Nanobody design against the quinol monooxygenase YgiN

The target was the quinol monooxygenase YgiN from Actinomycetes: MHVLAEVRIGDLEQFLDVFADEGLGVRKGHGCRGTQVFTPADEDGRVVVLLDFPDHAAFEAFRTDPDAPPVMRRGGAQGPPTFTVLERVGVFPH

The starting nanobody, numbered sequentially along its chain, was: QVQLQESGGGLEQPGGSLRLSCATSGVTLSDYLMGWYRQAPGKQRELVATFQSVDVPFYADFVEGRFTISRDNAKNTVYLQMNGLRPEDTAVYYCHARDDSLRSLVPPEYWGQGTQVTVSS

Computed backbone of the complex, before any changes:
């Protein structure tokens, strides 16, 4: 199950440092299987994260975990993320 | 139809207090992330406080513990208690609602018309 997260941040290096360390602990604790982090090509101060969770229950537990907001704030988040649950409708290996 | 109406703005002295109210209609408050934004002249609109998916609200750094967001579901009303007011808090304050359904890449958002807060210098 994939989720798209968008969040405004103050500093990309700060965000990535926290995301890779403390943030990993929170995600892995809820069974997150991997992530990819992007920035919009022409936009500073925003990140887009593709999250991979085993099911809706794991993502909901992650989304409502009160330990997650303090970690995101230490990573320079300037507000709560926007989440969109995605359904995979195709895979095209090439 | 979602409608948001702010009230409670006004003129205050530094160190004073105001309580802003946002009366909502056409929504169930639990289906939306409710929050407050502000815009001072010549500046971009900025987040002041918002509810999150957890029970712990998010506050902008400049709030510094002075403001508290709350809600009364029975009255369909969201509040912003503003204490320790400073001249820098002078702005139009907007109530904001964002759809929390997780089903849209661009969740629908709704804004009130705003209420002016002025803190004398």

All structures and binding effects described here were computed, not measured.

The first step, L to E at position 102 in the nanobody's CDR3, was predicted to weaken binding sharply. The leucine had rested against target R63, F83 and V85, with a hydrogen bond between its backbone and that of V85. The variant could not be placed reliably, but a charge probably suited this largely hydrophobic patch poorly, even with an arginine nearby. The starting design remained the reference, the best design so far.

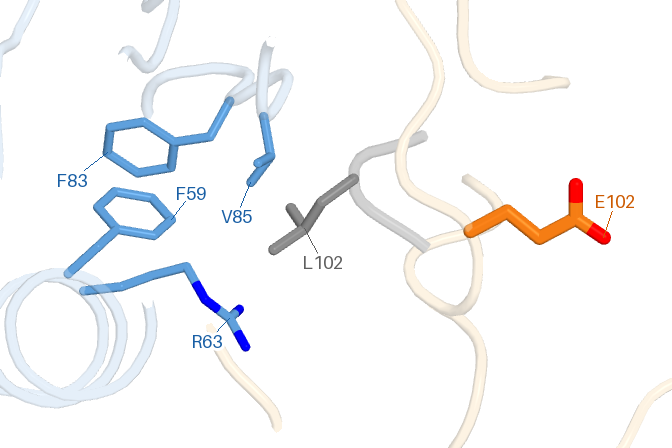
L to E at position 102, overlaid on the earlier pose near F59, R63, F83 and V85, with the old side chain gray, the new one orange and target residues blue. Each close-up shows one of several predicted models, with close polar atoms joined by dashes; only those that persist from model to model count as bonds in the text.

With S to D at position 53, in CDR2, the design underperformed badly in silico. The serine had touched target R63, so an aspartate might have paired with it, yet no dependable pose emerged. Nanobody D100 already formed a salt bridge with that arginine, and a second acid may have been unwelcome.

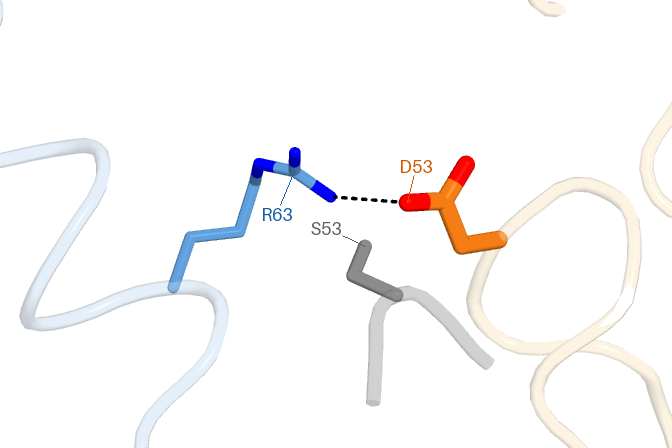
S to D at position 53, beside target R63.

The next step combined S to R at position 53, F to P at position 58 and R to W at position 98, and predicted binding fell steeply. In the reference, F58 lay against target R73, G79 and P80, and R98 hydrogen-bonded to T82. Losing those side chains or putting a positive charge near target R63 could each have hurt, but the unresolved pose left the cause open.

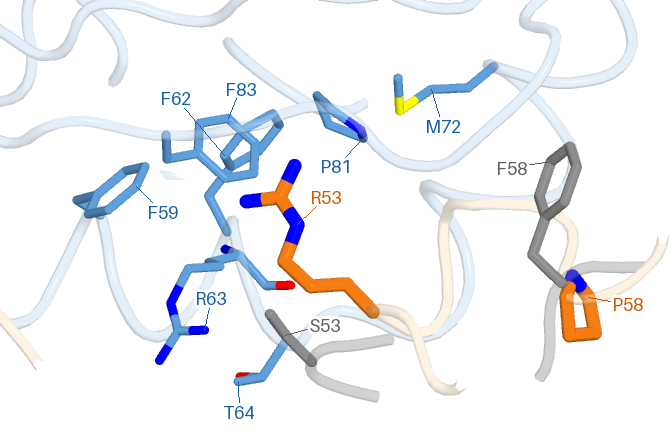
F to P at position 58 and S to R at position 53, overlaid on the earlier pose near target R63, M72 and P81.

Changing L to Y at position 105, in CDR3, was predicted to weaken binding. The leucine had leaned on T84, in a target strand. The variant's placement was uncertain, though the longer, more rigid tyrosine may have fitted that surface less well.

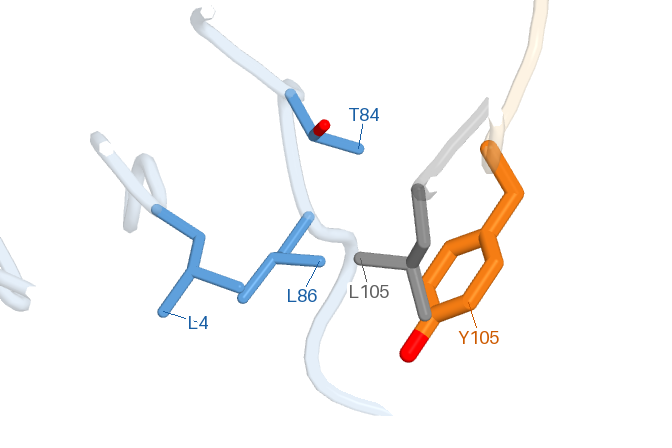
L to Y at position 105, overlaid on the earlier pose near target L4, T84 and L86.

The mutation S to G at position 53 underperformed in silico, and the model settled on no clear pose. Glycine removed the side chain that had met target R63 and probably loosened the loop.

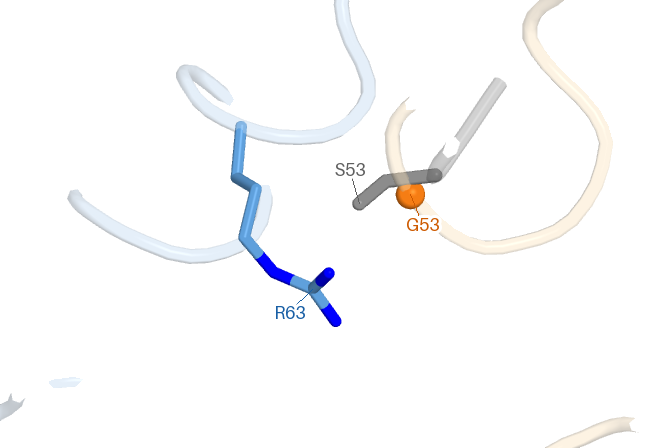
S to G at position 53, with target R63.

Predicted binding weakened with D to W at position 100, in CDR3. Tryptophan could not reproduce the aspartate's salt bridge to target R63. That was the likely cost, although no trustworthy pose was available to confirm it.

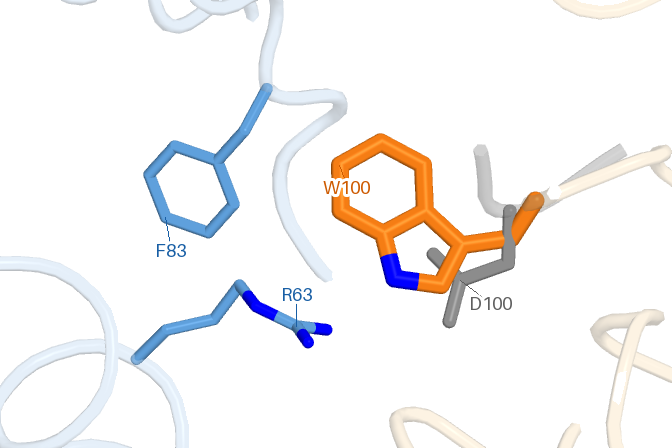
D to W at position 100, overlaid on the earlier pose near target R63 and F83.

Together, D to P at position 100, S to T at position 104 and P to E at position 107 underperformed by a wide margin in silico. The original residues had supplied the salt bridge to target R63, a backbone hydrogen bond to T84 and packing against T82, respectively. Removing the acid and relocating a proline may have disrupted CDR3, but the pose was uncertain and no single mutation could be blamed.

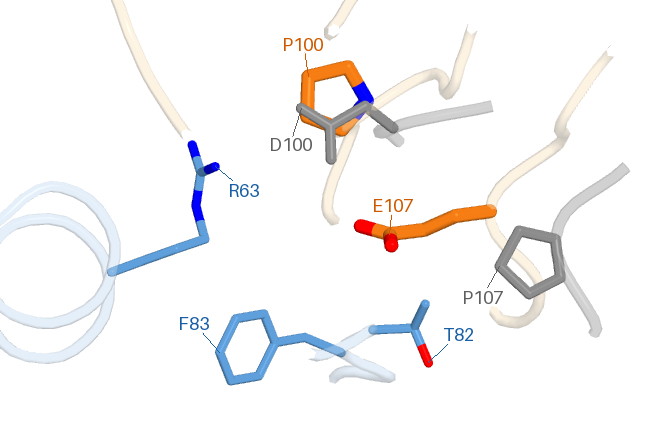
D to P at position 100 and P to E at position 107, with target R63, T82 and F83.

The following step, Q to W at position 52 in CDR2, was predicted to strengthen binding. Glutamine had reached only target P80, whereas tryptophan spread across P69, M72, G79, P80 and P81. Its broad ring plausibly suited this nonpolar surface of prolines and methionine. Elsewhere, nanobody V56 gained contact with target P66 and R98 hydrogen-bonded to the backbone of P81, while F58 left P80. This variant became the reference.

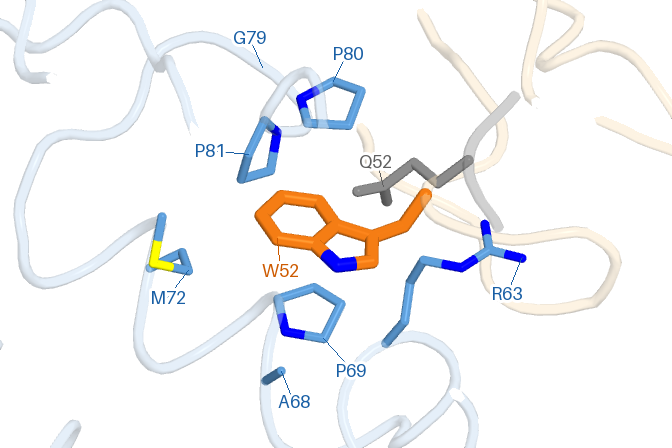
Q to W at position 52, among target P69, M72, G79, P80 and P81.

Against it, S to A at position 53, P to V at position 57 and S to K at position 104 jointly underperformed in silico. Residue 53, by now resting on target T64, kept that contact, and neither residue at 57 engaged the target steadily. K104 lost the backbone hydrogen bond and only grazed T84, while nanobody F58 slipped off target Q78 and G79. Those losses may have caused the decline, so W52 alone was carried forward.

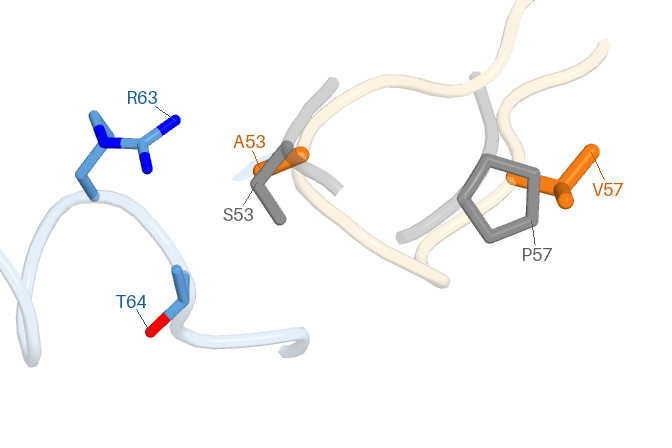
S to A at position 53 and P to V at position 57, with target R63 and T64.

Replacing V with T at position 106, in CDR3, left predicted binding essentially unchanged. Neither of these similarly sized side chains made a lasting contact with the target, and the reference stood.

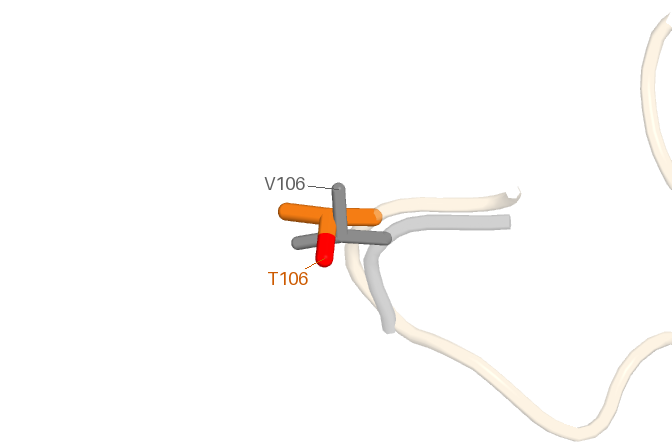
V to T at position 106, with no target residue close enough to draw.

On its own, S to A at position 53 performed on a par with the reference in silico and was not adopted. Alanine kept the contact with target T64 and also touched R63. The serine hydroxyl therefore seemed dispensable here. Given the earlier glycine and aspartate results, the position appeared to favor a small, uncharged side chain.

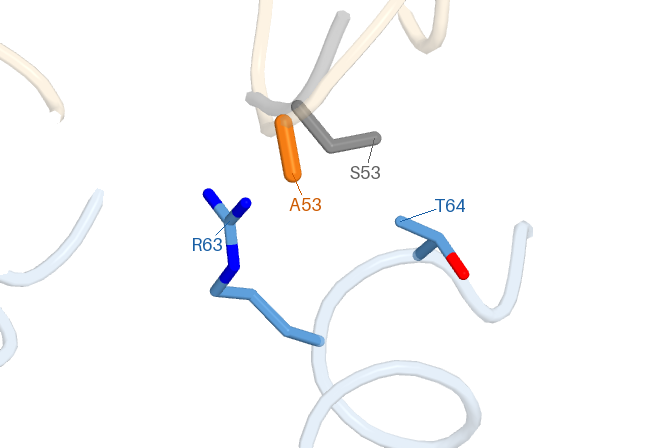
S to A at position 53, next to target R63 and T64.

The mutation V to I at position 56, in CDR2, made no appreciable difference to predicted binding. Isoleucine kept the valine's contacts with target P66 and P69 and added T64. The extra touch brought no evident benefit, so valine stayed.

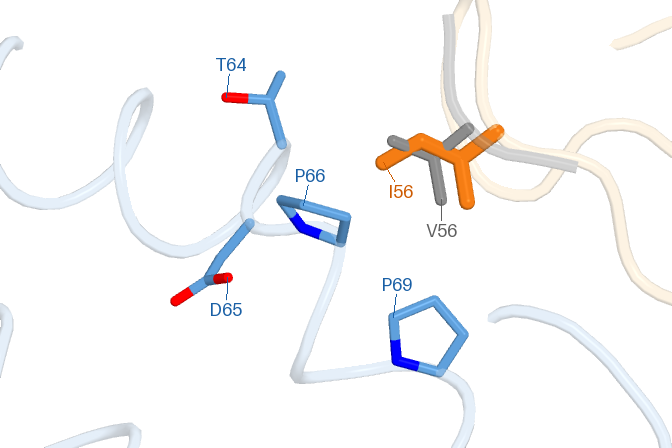
V to I at position 56, beside target T64, D65, P66 and P69.

Binding was predicted to weaken greatly with S to N at position 53, L to W at position 102 and P to L at position 107. Larger side chains replaced those that had fitted against target T64, the F83 and V85 patch, and T82. Crowding was a reasonable guess, but no reliable pose showed which mutation mattered.

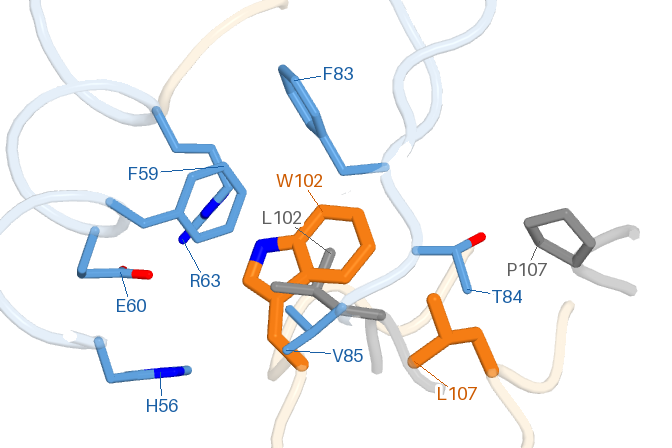
L to W at position 102 and P to L at position 107, near target F59, R63, F83, T84 and V85.

A step combining R to Q at position 98, S to K at position 104 and V to T at position 106 outperformed the reference in silico. Q98 still lay against target T82 but gave up the arginine's hydrogen bonds to it and to P81. K104 kept the backbone hydrogen bond to T84. T106 bonded to target E6 through both backbone and side chain, where valine had made no steady contact. Nanobody F58 also moved from target Q78 to P69, which V56 left. A hydroxyl is a natural partner for glutamate, yet T106 alone had changed nothing, so the credit belonged to the combination. All three mutations entered the new reference.

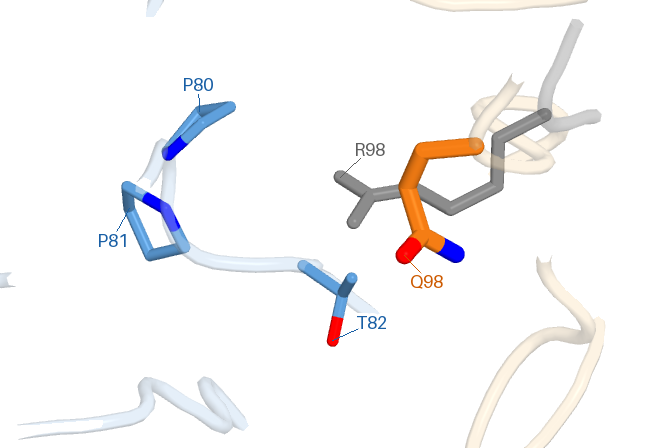
R to Q at position 98, with target P80, P81 and T82.

Next, P to V at position 57, in CDR2, was predicted to strengthen binding, and it joined the reference. Neither residue had steady contact with the target, but neighboring V56 regained its packing against target P69. Releasing the proline's backbone constraint may have let the loop settle. The same mutation had been part of an unfavorable trio earlier, suggesting that its value depended on the surrounding sequence.

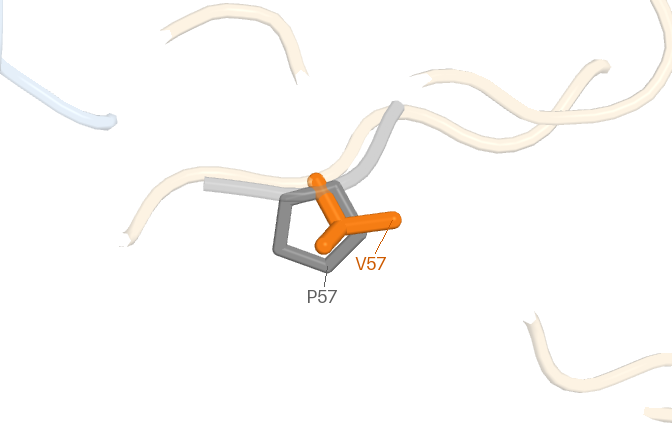
P to V at position 57, with no target residue near enough to show.

The combination of V to Y at position 56, K to R at position 104 and T to D at position 106 heavily underperformed in silico. Y56 held target P69 and reached P70 but lost T64 and P66, while R104 preserved the backbone bond to T84. D106 kept its backbone bond to target E6 and gained a salt bridge with target R46, but placed its negative charge close to E6. Nanobody L47, S53 and F58 also lost contact with target R73, T64 and P69, respectively. Charge repulsion and a displaced CDR2 were both plausible causes, and the mutations were not kept.

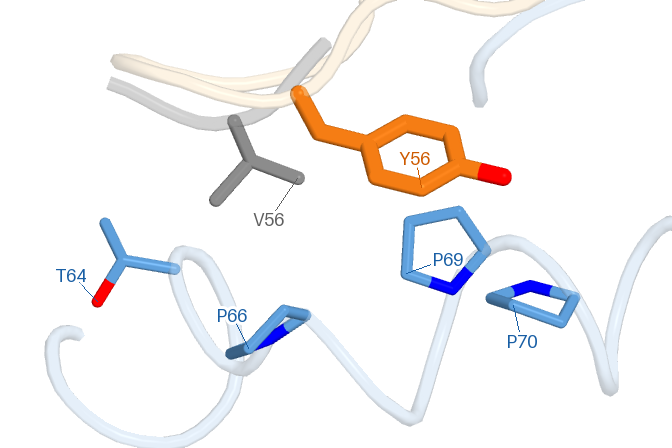
V to Y at position 56, near target T64, P66, P69 and P70.

The best design overall carried W52, V57, Q98, K104 and T106. It was predicted to bind far more strongly than the starting nanobody, with a confidently modelled interface.

Its sequence was: QVQLQESGGGLEQPGGSLRLSCATSGVTLSDYLMGWYRQAPGKQRELVATFWSVDVVFYADFVEGRFTISRDNAKNTVYLQMNGLRPEDTAVYYCHAQDDSLRKLTPPEYWGQGTQVTVSS

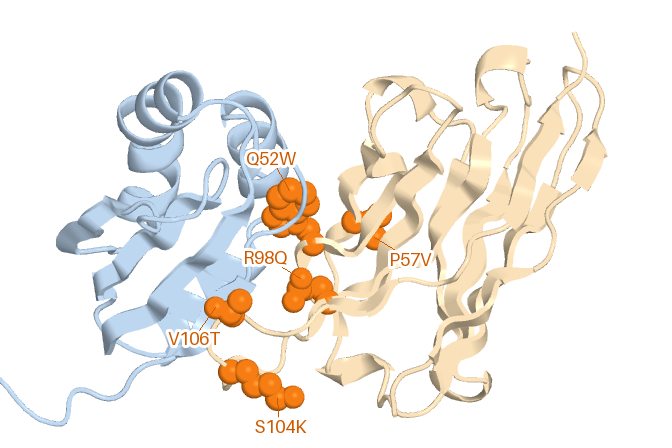
The final complex, with the target pale blue, the nanobody pale orange and the side chains that differ from the start as orange spheres.

Taken together, the predictions favored a large aromatic at nanobody position 52, covering the target's surface from P69 and M72 to P80 and P81. Around it, they favored a small neutral residue at 53, valine or isoleucine at 56, and valine over proline at 57 in the final context, with F58 retained against target P69 and R73. In CDR3, they favored an acid at 100 for target R63, leucine at 102 against F83 and V85, and leucine at 105 against T84. The backbone bond from 104 to T84 persisted in the best design, as did P107 on T82, and threonine at 106 met E6 when accompanied by Q98 and K104. The predictions disfavored an acid at 53 or 102, glycine at 53, and large aromatics at 100 or 105. Less certainly, since they were tried only in combinations, bulky rings at 56 or 102 and a negative charge beside target E6 also looked best avoided.